# Designing a minibinder against ribosomal protein bS20

The binding site on small ribosomal subunit protein bS20 posed a problem of mixed chemistry. Its helices presented many arginines and lysines, whose long, flexible side chains end in a positive charge, interspersed with hydrophobic and neutral polar residues. A binder had to accommodate all of these on one face while keeping its own fold.

Target sequence: MANHYSALKRARQTETRTARNRANTSRMRTQLRALRTAIAGGDAAQVKTEFSGTVSLLDKAVQKGVLHKNTASRYKARLSARVKAKTSK

Starting binder, with 82 residues and three helices: MTKEELKELLQELDDLMDKLSQSDGDSEEIDDVKKEIKPYNKKIQDALDSVDEEDEEALELLEQALIKSVNINQKAKELKKQ

Structure prediction before any mutation:
């Protein structure tokens, strides 16, 4: 009986982790698309909100070794300038 | 980097993820993927520095490459923990 409970717990944890990974991938893709759309022609409030999500993706990429911190910083600065232009009216 | 080169990069990253998934936790294959991805990561970094922020198609392809590379690194970490 004790092994039955442990097997059920392990199976549930695997399902939860799989669903979280799928949701995280979809959310990141949606976030990047939303920012590009907002910059191209969206409103200023949406641009500010979406910029924060893109910064998080860039920071995660640095943490995972995909980007050096200097590359992420330069790209954030270029994005920040575009965001400021959209919101500084 | 041309849009054709970005599309090739996306395909190469997909191939690396497939190789990693087939490794079934083999430490040598995971280490091979980590070595093979480094020049692709450098291409992503160089492209981010040079991309025209008004070129929506190039940005979309590049962002897909960034996400795929992050996912490959995350998968490799998960496999090492098995």
């Amino acid at each position: 009986m004790a092994n039955h409970y442990s097997a059920l717990k392990r199976a549930r944890q695997t399902e939860t982790r799989t669903a979280r990974n799928r949701a995280n991938t979809s959310r990141m893709r949606t976030q990047l698309r939303a920012l590009r759309t907002a910059i191209a022609g969206g409103d200023a409030a949406q641009v500010k909100t979406e910029f924060s999500g893109t910064v998080s993706l860039l920071d995660k990429a640095v943490q995972k070794g995909v980007l050096h911190k200097n590359t992420a910083s330069r790209y954030k600065a270029r994005l920040s300038a575009r965001v400021k232009a959209k919101t500084s009216k | 980097m041309t849009k054709e080169e970005l599309k090739e990069l996306l395909q190469e990253l997909d191939d690396l993820m497939d190789k990693l998934s087939q490794s079934d936790g083999d430490s040598e294959e995971i280490d091979d993927v980590k070595k093979e991805i480094k020049p692709y990561n450098k291409k992503i970094q160089d492209a981010l520095d040079s991309v025209d922020e008004e070129d929506e198609e190039a940005l979309e392809l590049l962002e897909q490459a960034l996400i795929k590379s992050v996912n490959i690194n995350q998968k490799a970490k998960e496999l090492k923990k098995q």

All structures and changes in binding described here came from computational prediction, and none was measured. Each mutant was compared with the parent sequence, meaning the best design up to that point.

## 1. Glu60Pro and Leu66Pro

Glu60Pro with Leu66Pro gave a poorer predicted binder. In the binder's third helix, Leu66 had rested against target Leu67, while Glu60 only grazed target Arg33 and Arg36. The mutant could not be placed reliably on the target. Proline lacks a backbone amide hydrogen, so these mutations may have disrupted the helix.

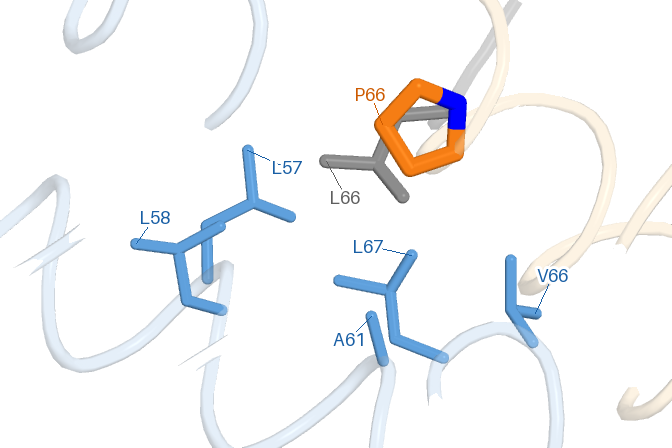
Leu66Pro laid onto the parent's pose near target Val66 and Leu67, with the old side chain gray, the new one orange and target residues blue. Only one of the repeated predictions is pictured each time, with dashes for its possible hydrogen bonds; the text counts only contacts that most of the models share.

## 2. Glu60Pro and Leu66Glu

Pairing Glu60Pro with Leu66Glu produced a far poorer predicted binder, again with an uncertain placement. This mutant differed from the previous one only at binder position 66, which suggested that a charge beside hydrophobic target Leu67 was even less welcome than proline. The starting design remained the parent sequence.

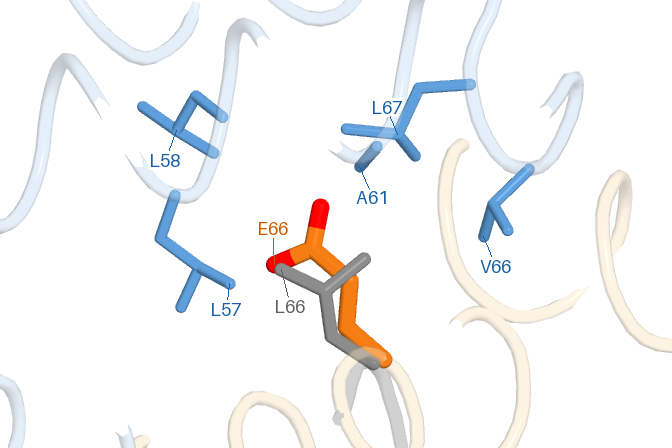
Leu66Glu laid onto the parent's pose near target Leu57, Leu58, Val66 and Leu67.

## 3. Gln45Thr and Leu48Ile

The Gln45Thr and Leu48Ile mutant was a better predicted binder and became the parent sequence. Both positions lay in the second helix. Thr45 kept the glutamine's hydrogen bond to target Thr71 but traded its contacts with target Leu67 and His68 for Arg74. Ile48 left target Leu67 and Thr71 to lie against Arg74, Tyr75 and Arg78, retaining a backbone hydrogen bond to Arg78.

The binder shifted, bringing its Leu66 onto target Tyr75 and its Val70 onto target Leu67. The branched side chains may have suited this new seating, although their contributions could not be separated.

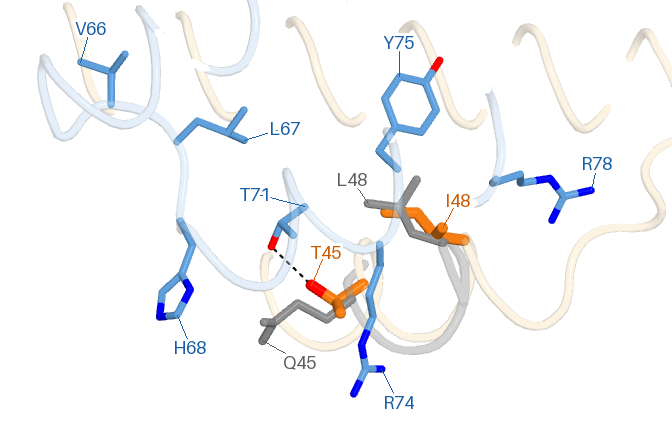
Leu48Ile and Gln45Thr with target Thr71, Arg74, Tyr75 and Arg78.

## 4. Ile67Val and Glu78Asp

With Ile67Val and Glu78Asp, the mutant was neither a better nor a poorer predicted binder, and it was set aside. Both mutations shortened third-helix side chains. Ile67 had touched target Arg29 and Leu32, whereas Val67 touched Met28 and Arg29. Glu78 had only skimmed target Thr14, Thr18 and Asn21, and Asp78 found no lasting partner, so little seemed gained or lost.

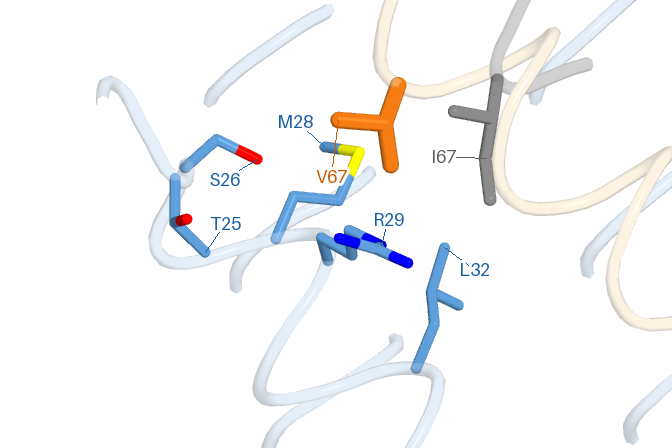
Ile67Val with target Met28, Arg29 and Leu32.

## 5. Glu63Val and Asn73Tyr

Glu63Val and Asn73Tyr together made a far poorer predicted binder. In the third helix, Glu63 had lain against target Leu32 and formed a salt bridge with Arg36, while Asn73 hydrogen-bonded to the backbone of target Val66. Valine could not supply the charge, and tyrosine was much bulkier than asparagine. Either change might explain why no dependable complex emerged.

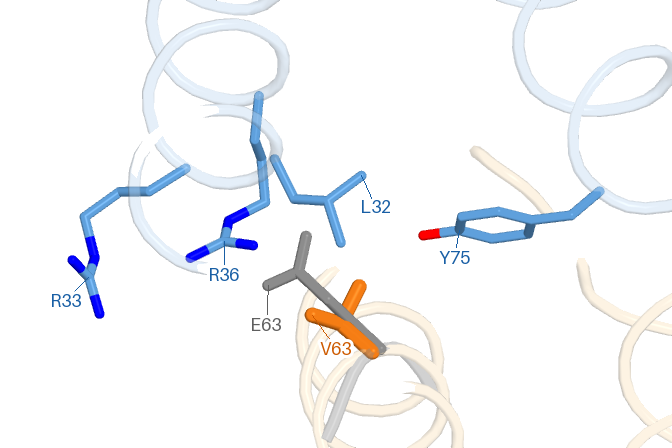
Glu63Val laid onto the parent's pose near target Leu32, Arg33 and Arg36.

## 6. Ile48Ser and Lys81Trp

Ile48Ser with Lys81Trp yielded an essentially equivalent predicted binder, and the parent sequence was kept. Ser48 no longer packed against target Arg78 but still reached Arg74 and Tyr75 and preserved the backbone hydrogen bond. Trp81, like the lysine, only brushed target Arg17. New contacts, including binder Leu62 against target Tyr75, may have compensated for the smaller serine.

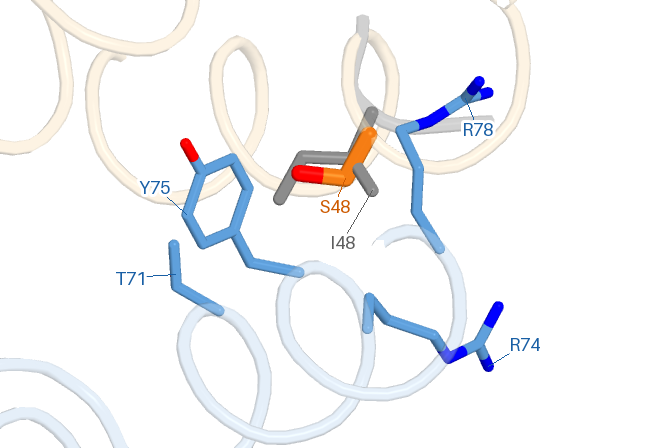
Ile48Ser with target Thr71, Arg74, Tyr75 and Arg78.

## 7. Glu60Ala and Glu78Arg

The mutant carrying Glu60Ala and Glu78Arg was a much poorer predicted binder. Both glutamates had been peripheral, and neither replacement made a steady contact, so the contacts did not explain the drop. Removing negative charge and adding positive charge may have weakened the general attraction to this basic target.

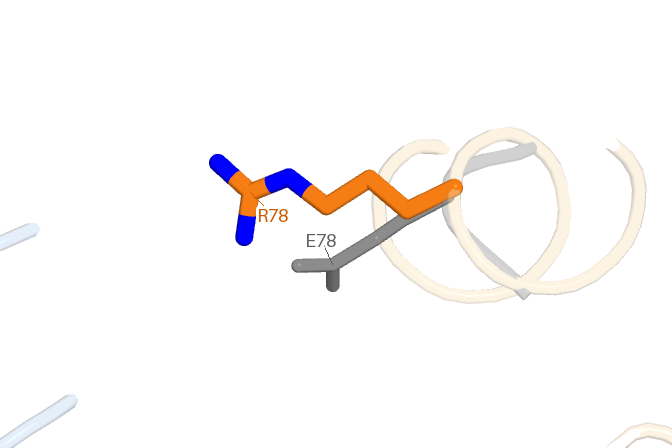
Glu78Arg with the old binder laid onto the new pose and no target residue close enough to draw.

## 8. Leu20Ala and Asp46Glu

A far poorer predicted binder resulted from Leu20Ala and Asp46Glu, and its position on the target was uncertain. Leu20, in the first helix, had made no persistent target contact, and Asp46, in the second, had scarcely reached target Arg74. The interface offered little explanation, though losing the leucine could have loosened the binder's own core.

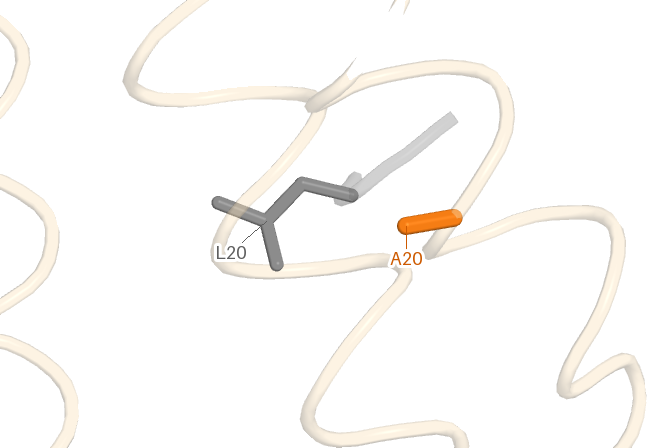
Leu20Ala laid onto the parent's pose, with no target residue close enough to draw.

## 9. Glu63Gln and Glu78Thr

Combining Glu63Gln with Glu78Thr gave a much poorer predicted binder. Gln63 lost the glutamate's contact with target Leu32 and salt bridge to Arg36, ending up loosely beside Leu57, while Thr78 engaged nothing consistently. The binder shifted, and its Thr45 and Ile48 left target Arg74. Since glutamine resembles glutamate in shape, charge may have mattered at position 63, although the second mutation also removed an acid.

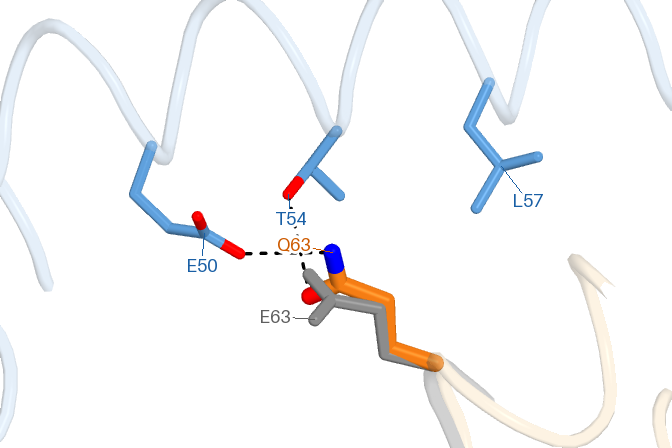
Glu63Gln with the old binder laid onto the new pose, near target Glu50, Thr54 and Leu57.

## 10. Glu53Asp and Asn73Met

Glu53Asp plus Asn73Met was a poorer predicted binder. In the loop before the third helix, Asp53 replaced faint contacts with a salt bridge to target Arg78 and a backbone hydrogen bond to Arg82. Met73, however, lost the asparagine's hydrogen bond to the target Val66 backbone, and the binder again slid away from target Arg74. These losses may have outweighed the loop's gains.

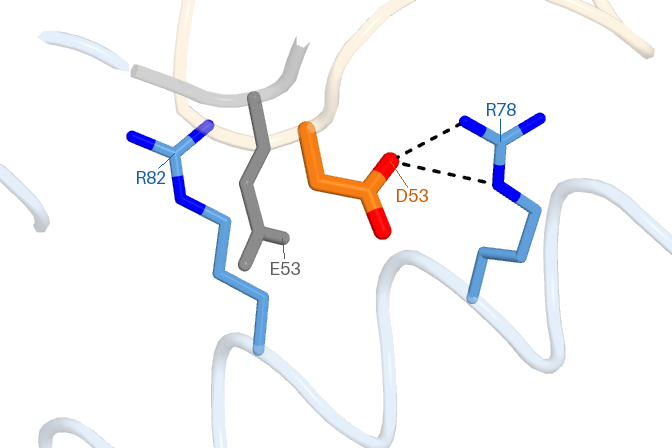
Glu53Asp with target Arg78 and Arg82.

## 11. Asp52Pro and Ile67Arg

Introducing Asp52Pro and Ile67Arg left a far poorer predicted binder. Loop position 52 stayed at the fringe of target Arg78. Arg67 hydrogen-bonded to the target Met28 backbone but gave up Leu32 and brought positive charge beside Arg29. The binder shifted, losing the hydrogen bond from its Thr45 to target Thr71. Charge repulsion or a stiffened loop could have been responsible.

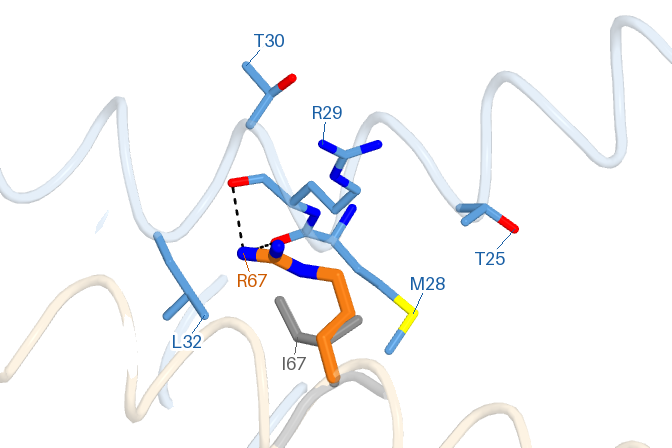
Ile67Arg with the old binder laid onto the new pose, near target Met28, Arg29 and Leu32.

## 12. Ile48Leu and Glu78Tyr

The Ile48Leu and Glu78Tyr mutant proved a poorer predicted binder, with a shifted pose. The restored leucine kept target Tyr75 and the backbone hydrogen bond to Arg78 but no longer nestled against either Arg74 or Arg78. Tyr78 formed no stable contact. Because serine had been tolerated at binder position 48, the lost acid at 78 was also a plausible cause.

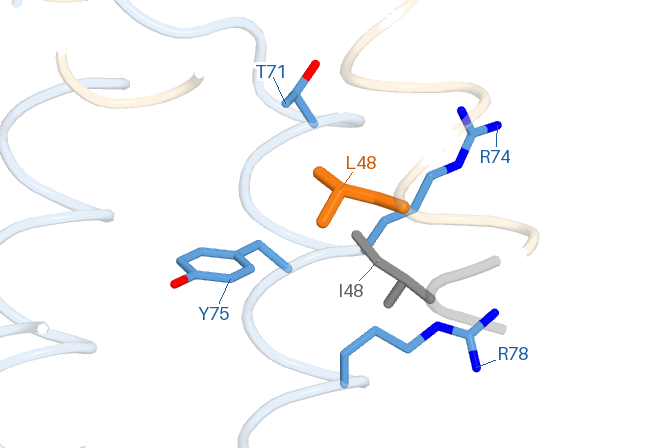
Ile48Leu with target Arg74, Tyr75 and Arg78.

## 13. Glu53Asp and Gln74Met

Glu53Asp with Gln74Met made a better predicted binder, and both mutations entered the parent sequence. Asp53 formed salt bridges with target Arg78 and Arg82, which the glutamate had hardly reached. In the third helix, Met74 touched target Asn21 and Val66 as glutamine had, but offered the valine a more hydrophobic partner. Binder Glu56 also switched its salt bridge from target Arg82 to Arg36.

Asp53 had appeared in the poorer mutant 10 as well, so its arginine contacts alone did not guarantee a predicted gain.

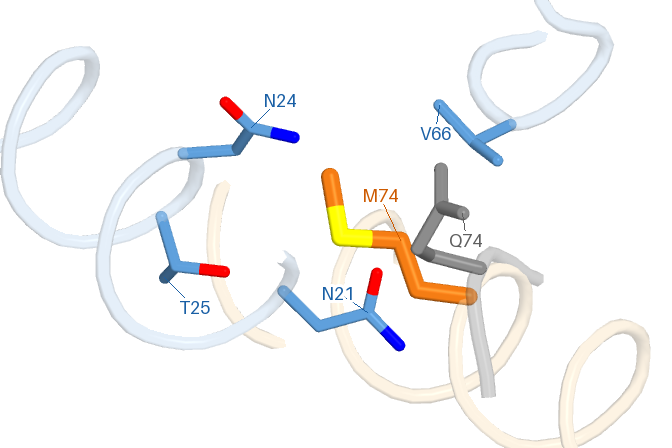
Gln74Met with target Asn21, Asn24, Thr25 and Val66.

## 14. Val51Asn and Glu63Val

Val51Asn and Glu63Val produced a far poorer predicted binder that could not be positioned with confidence. The backbone of loop residue Val51 had hydrogen-bonded to target Arg78, and Glu63 had bridged to target Arg36 while resting against Leu32. The recurrence of Val63 in a much poorer mutant pointed toward the lost salt bridge, though Asn51 might also have altered the loop.

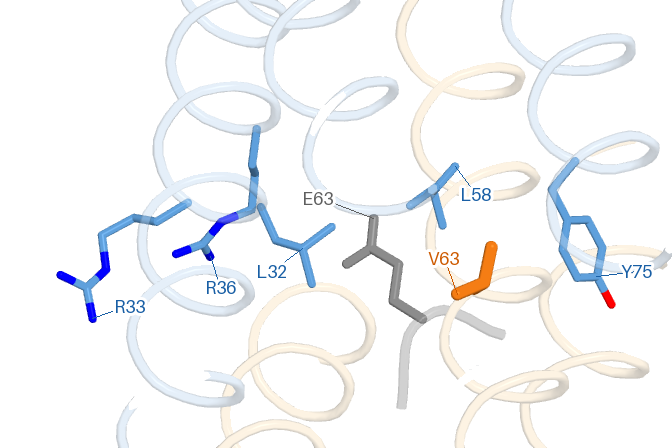
Glu63Val near target Leu32, Arg33, Arg36 and Tyr75.

## 15. Ala47Trp and Asp52Trp

The double mutant Ala47Trp and Asp52Trp was a poorer predicted binder. Both original residues had sat at the edge of target Arg78. Trp47 found no steady partner, while Trp52 spread across target Tyr75, Arg78, Leu79 and Arg82. Binder Ile48 and Val51 lost their backbone hydrogen bonds to target Arg78, suggesting that the added bulk displaced more useful interactions.

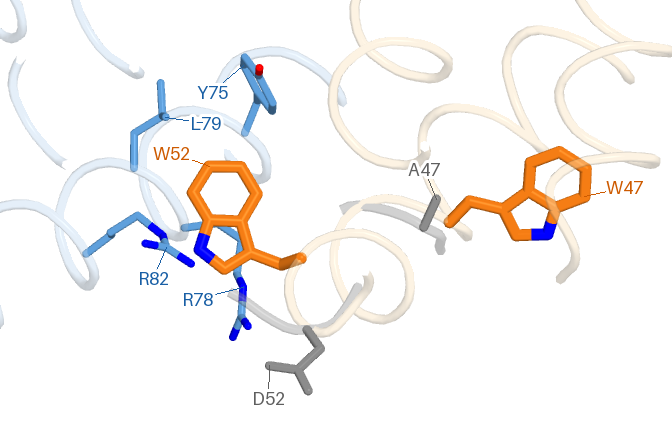
Asp52Trp and Ala47Trp with target Tyr75, Arg78, Leu79 and Arg82.

## 16. Val51Met and Glu63Ile

Val51Met combined with Glu63Ile was a much poorer predicted binder, with no trustworthy placement. Isoleucine could in principle suit target Leu32, but it could not replace the glutamate's salt bridge to Arg36. As in mutant 14, a disturbance of the loop, where Val51 had bonded to target Arg78, remained another explanation.

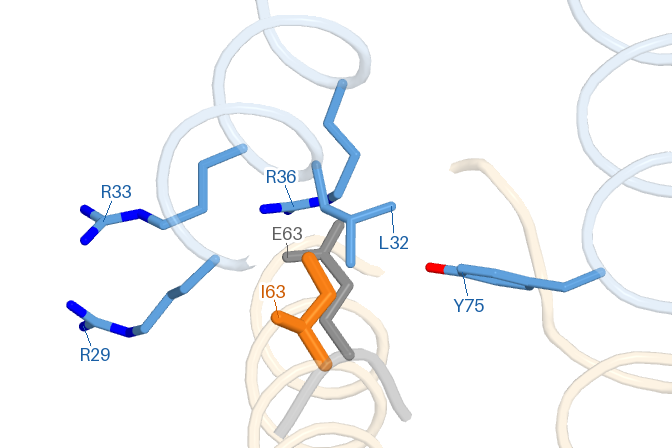
Glu63Ile near target Arg29, Leu32, Arg33 and Arg36.

## 17. Ile67Val and Glu78Asp

On the current parent sequence, Ile67Val and Glu78Asp gave a better predicted binder and were carried forward. Val67 exchanged target Leu32 for Thr25 while keeping Met28 and Arg29, and binder Val70 gained contact with target Met28. Asp78 stayed against target Arg17 and replaced the glutamate's hydrogen bond to Thr18 with one to Asn21 and a backbone-mediated one to Arg17.

The same pair had made little difference in mutant 4. The parent had since acquired Asp53 and Met74, which apparently brought the end of the third helix within useful reach of the target.

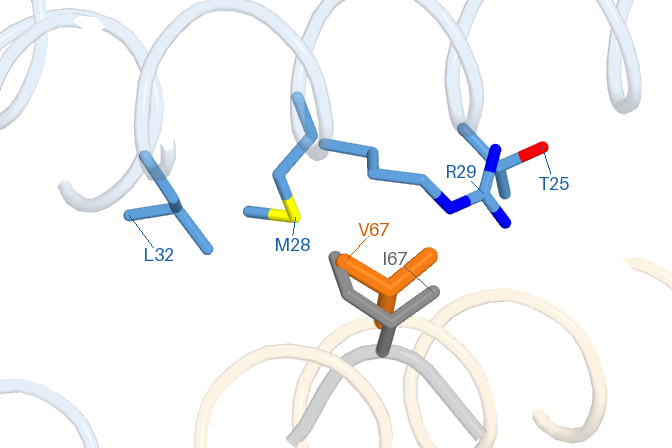
Ile67Val with target Thr25, Met28, Arg29 and Leu32.

## 18. Leu66Ala and Gln82Asn

Leu66Ala and Gln82Asn resulted in a far poorer predicted binder. Leu66 had leaned on the ring of target Tyr75, which the small alanine could hardly reach. The binder's terminal residue was only loosely associated with target Arg17 before and after, making the lost hydrophobic contact the likelier cause.

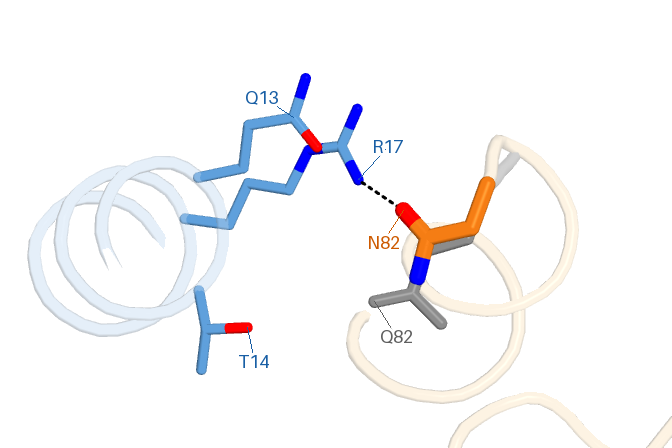
Gln82Asn with target Gln13, Thr14 and Arg17.

## 19. Ser23Thr and Glu60Asp

Ser23Thr with Glu60Asp was about as good a predicted binder as the parent sequence, which was retained. Loop position 23 made no lasting target contact in either form. Asp60 kept the glutamate's contact with target Arg36 and added salt bridges to Arg29 and Arg36. These brought no clear predicted benefit, perhaps because binder Glu56 and Glu63 already paired with target Arg36.

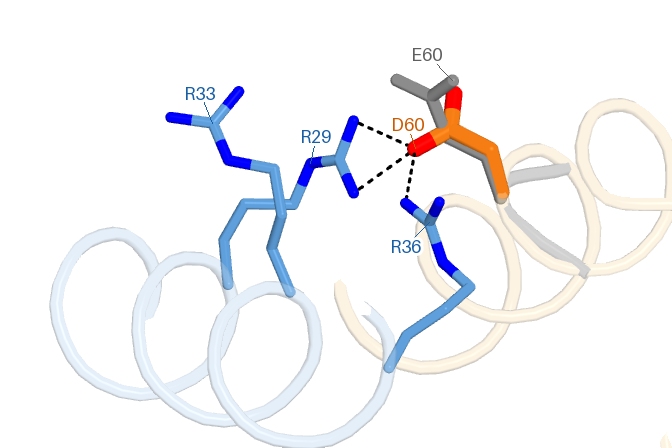
Glu60Asp with target Arg29, Arg33 and Arg36.

## The final design and what the target favored

Mutant 17 was the best design overall and a far better predicted binder than the start, with a confidently modelled interface. It carried Gln45Thr, Leu48Ile, Glu53Asp, Ile67Val, Gln74Met and Glu78Asp.

Final sequence: MTKEELKELLQELDDLMDKLSQSDGDSEEIDDVKKEIKPYNKKITDAIDSVDDEDEEALELLEQALVKSVNINMKAKDLKKQ

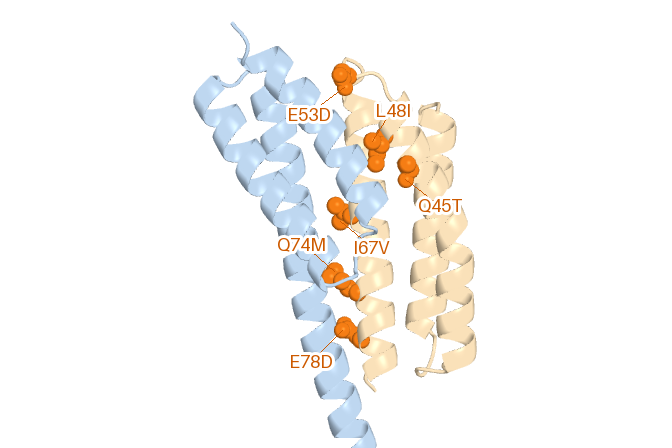
The final complex, with the target pale blue, the binder pale orange and side chains differing from the start shown as orange spheres.

Because mutations came in pairs, preferences at single positions remained inferences. The predictions favored acidic binder residues facing the target's arginines: Asp49 at Arg74, Asp53 at Arg78 and Arg82, and Glu56 and Glu63 at Arg36. Every mutant lacking Glu63 was a far poorer predicted binder, and those that lost the acid at binder position 60 or 78 also fell back.

Between these charges, the predictions favored moderately sized hydrophobic side chains: binder Ile48 and Leu66 against target Tyr75, binder Val67 and Val70 against target Met28, and binder Met74 against target Val66. Position 48 also tolerated serine, and a compact threonine fitted at 45. The best design kept hydrogen bonds from binder Asn73 to the target Val66 backbone and from the binder backbone at 48 and 51 to target Arg78.

The predictions disfavored prolines in the third helix, a small or charged residue at binder position 66, arginine at 67 or 78, and bulky aromatics crowding the region around target Arg78.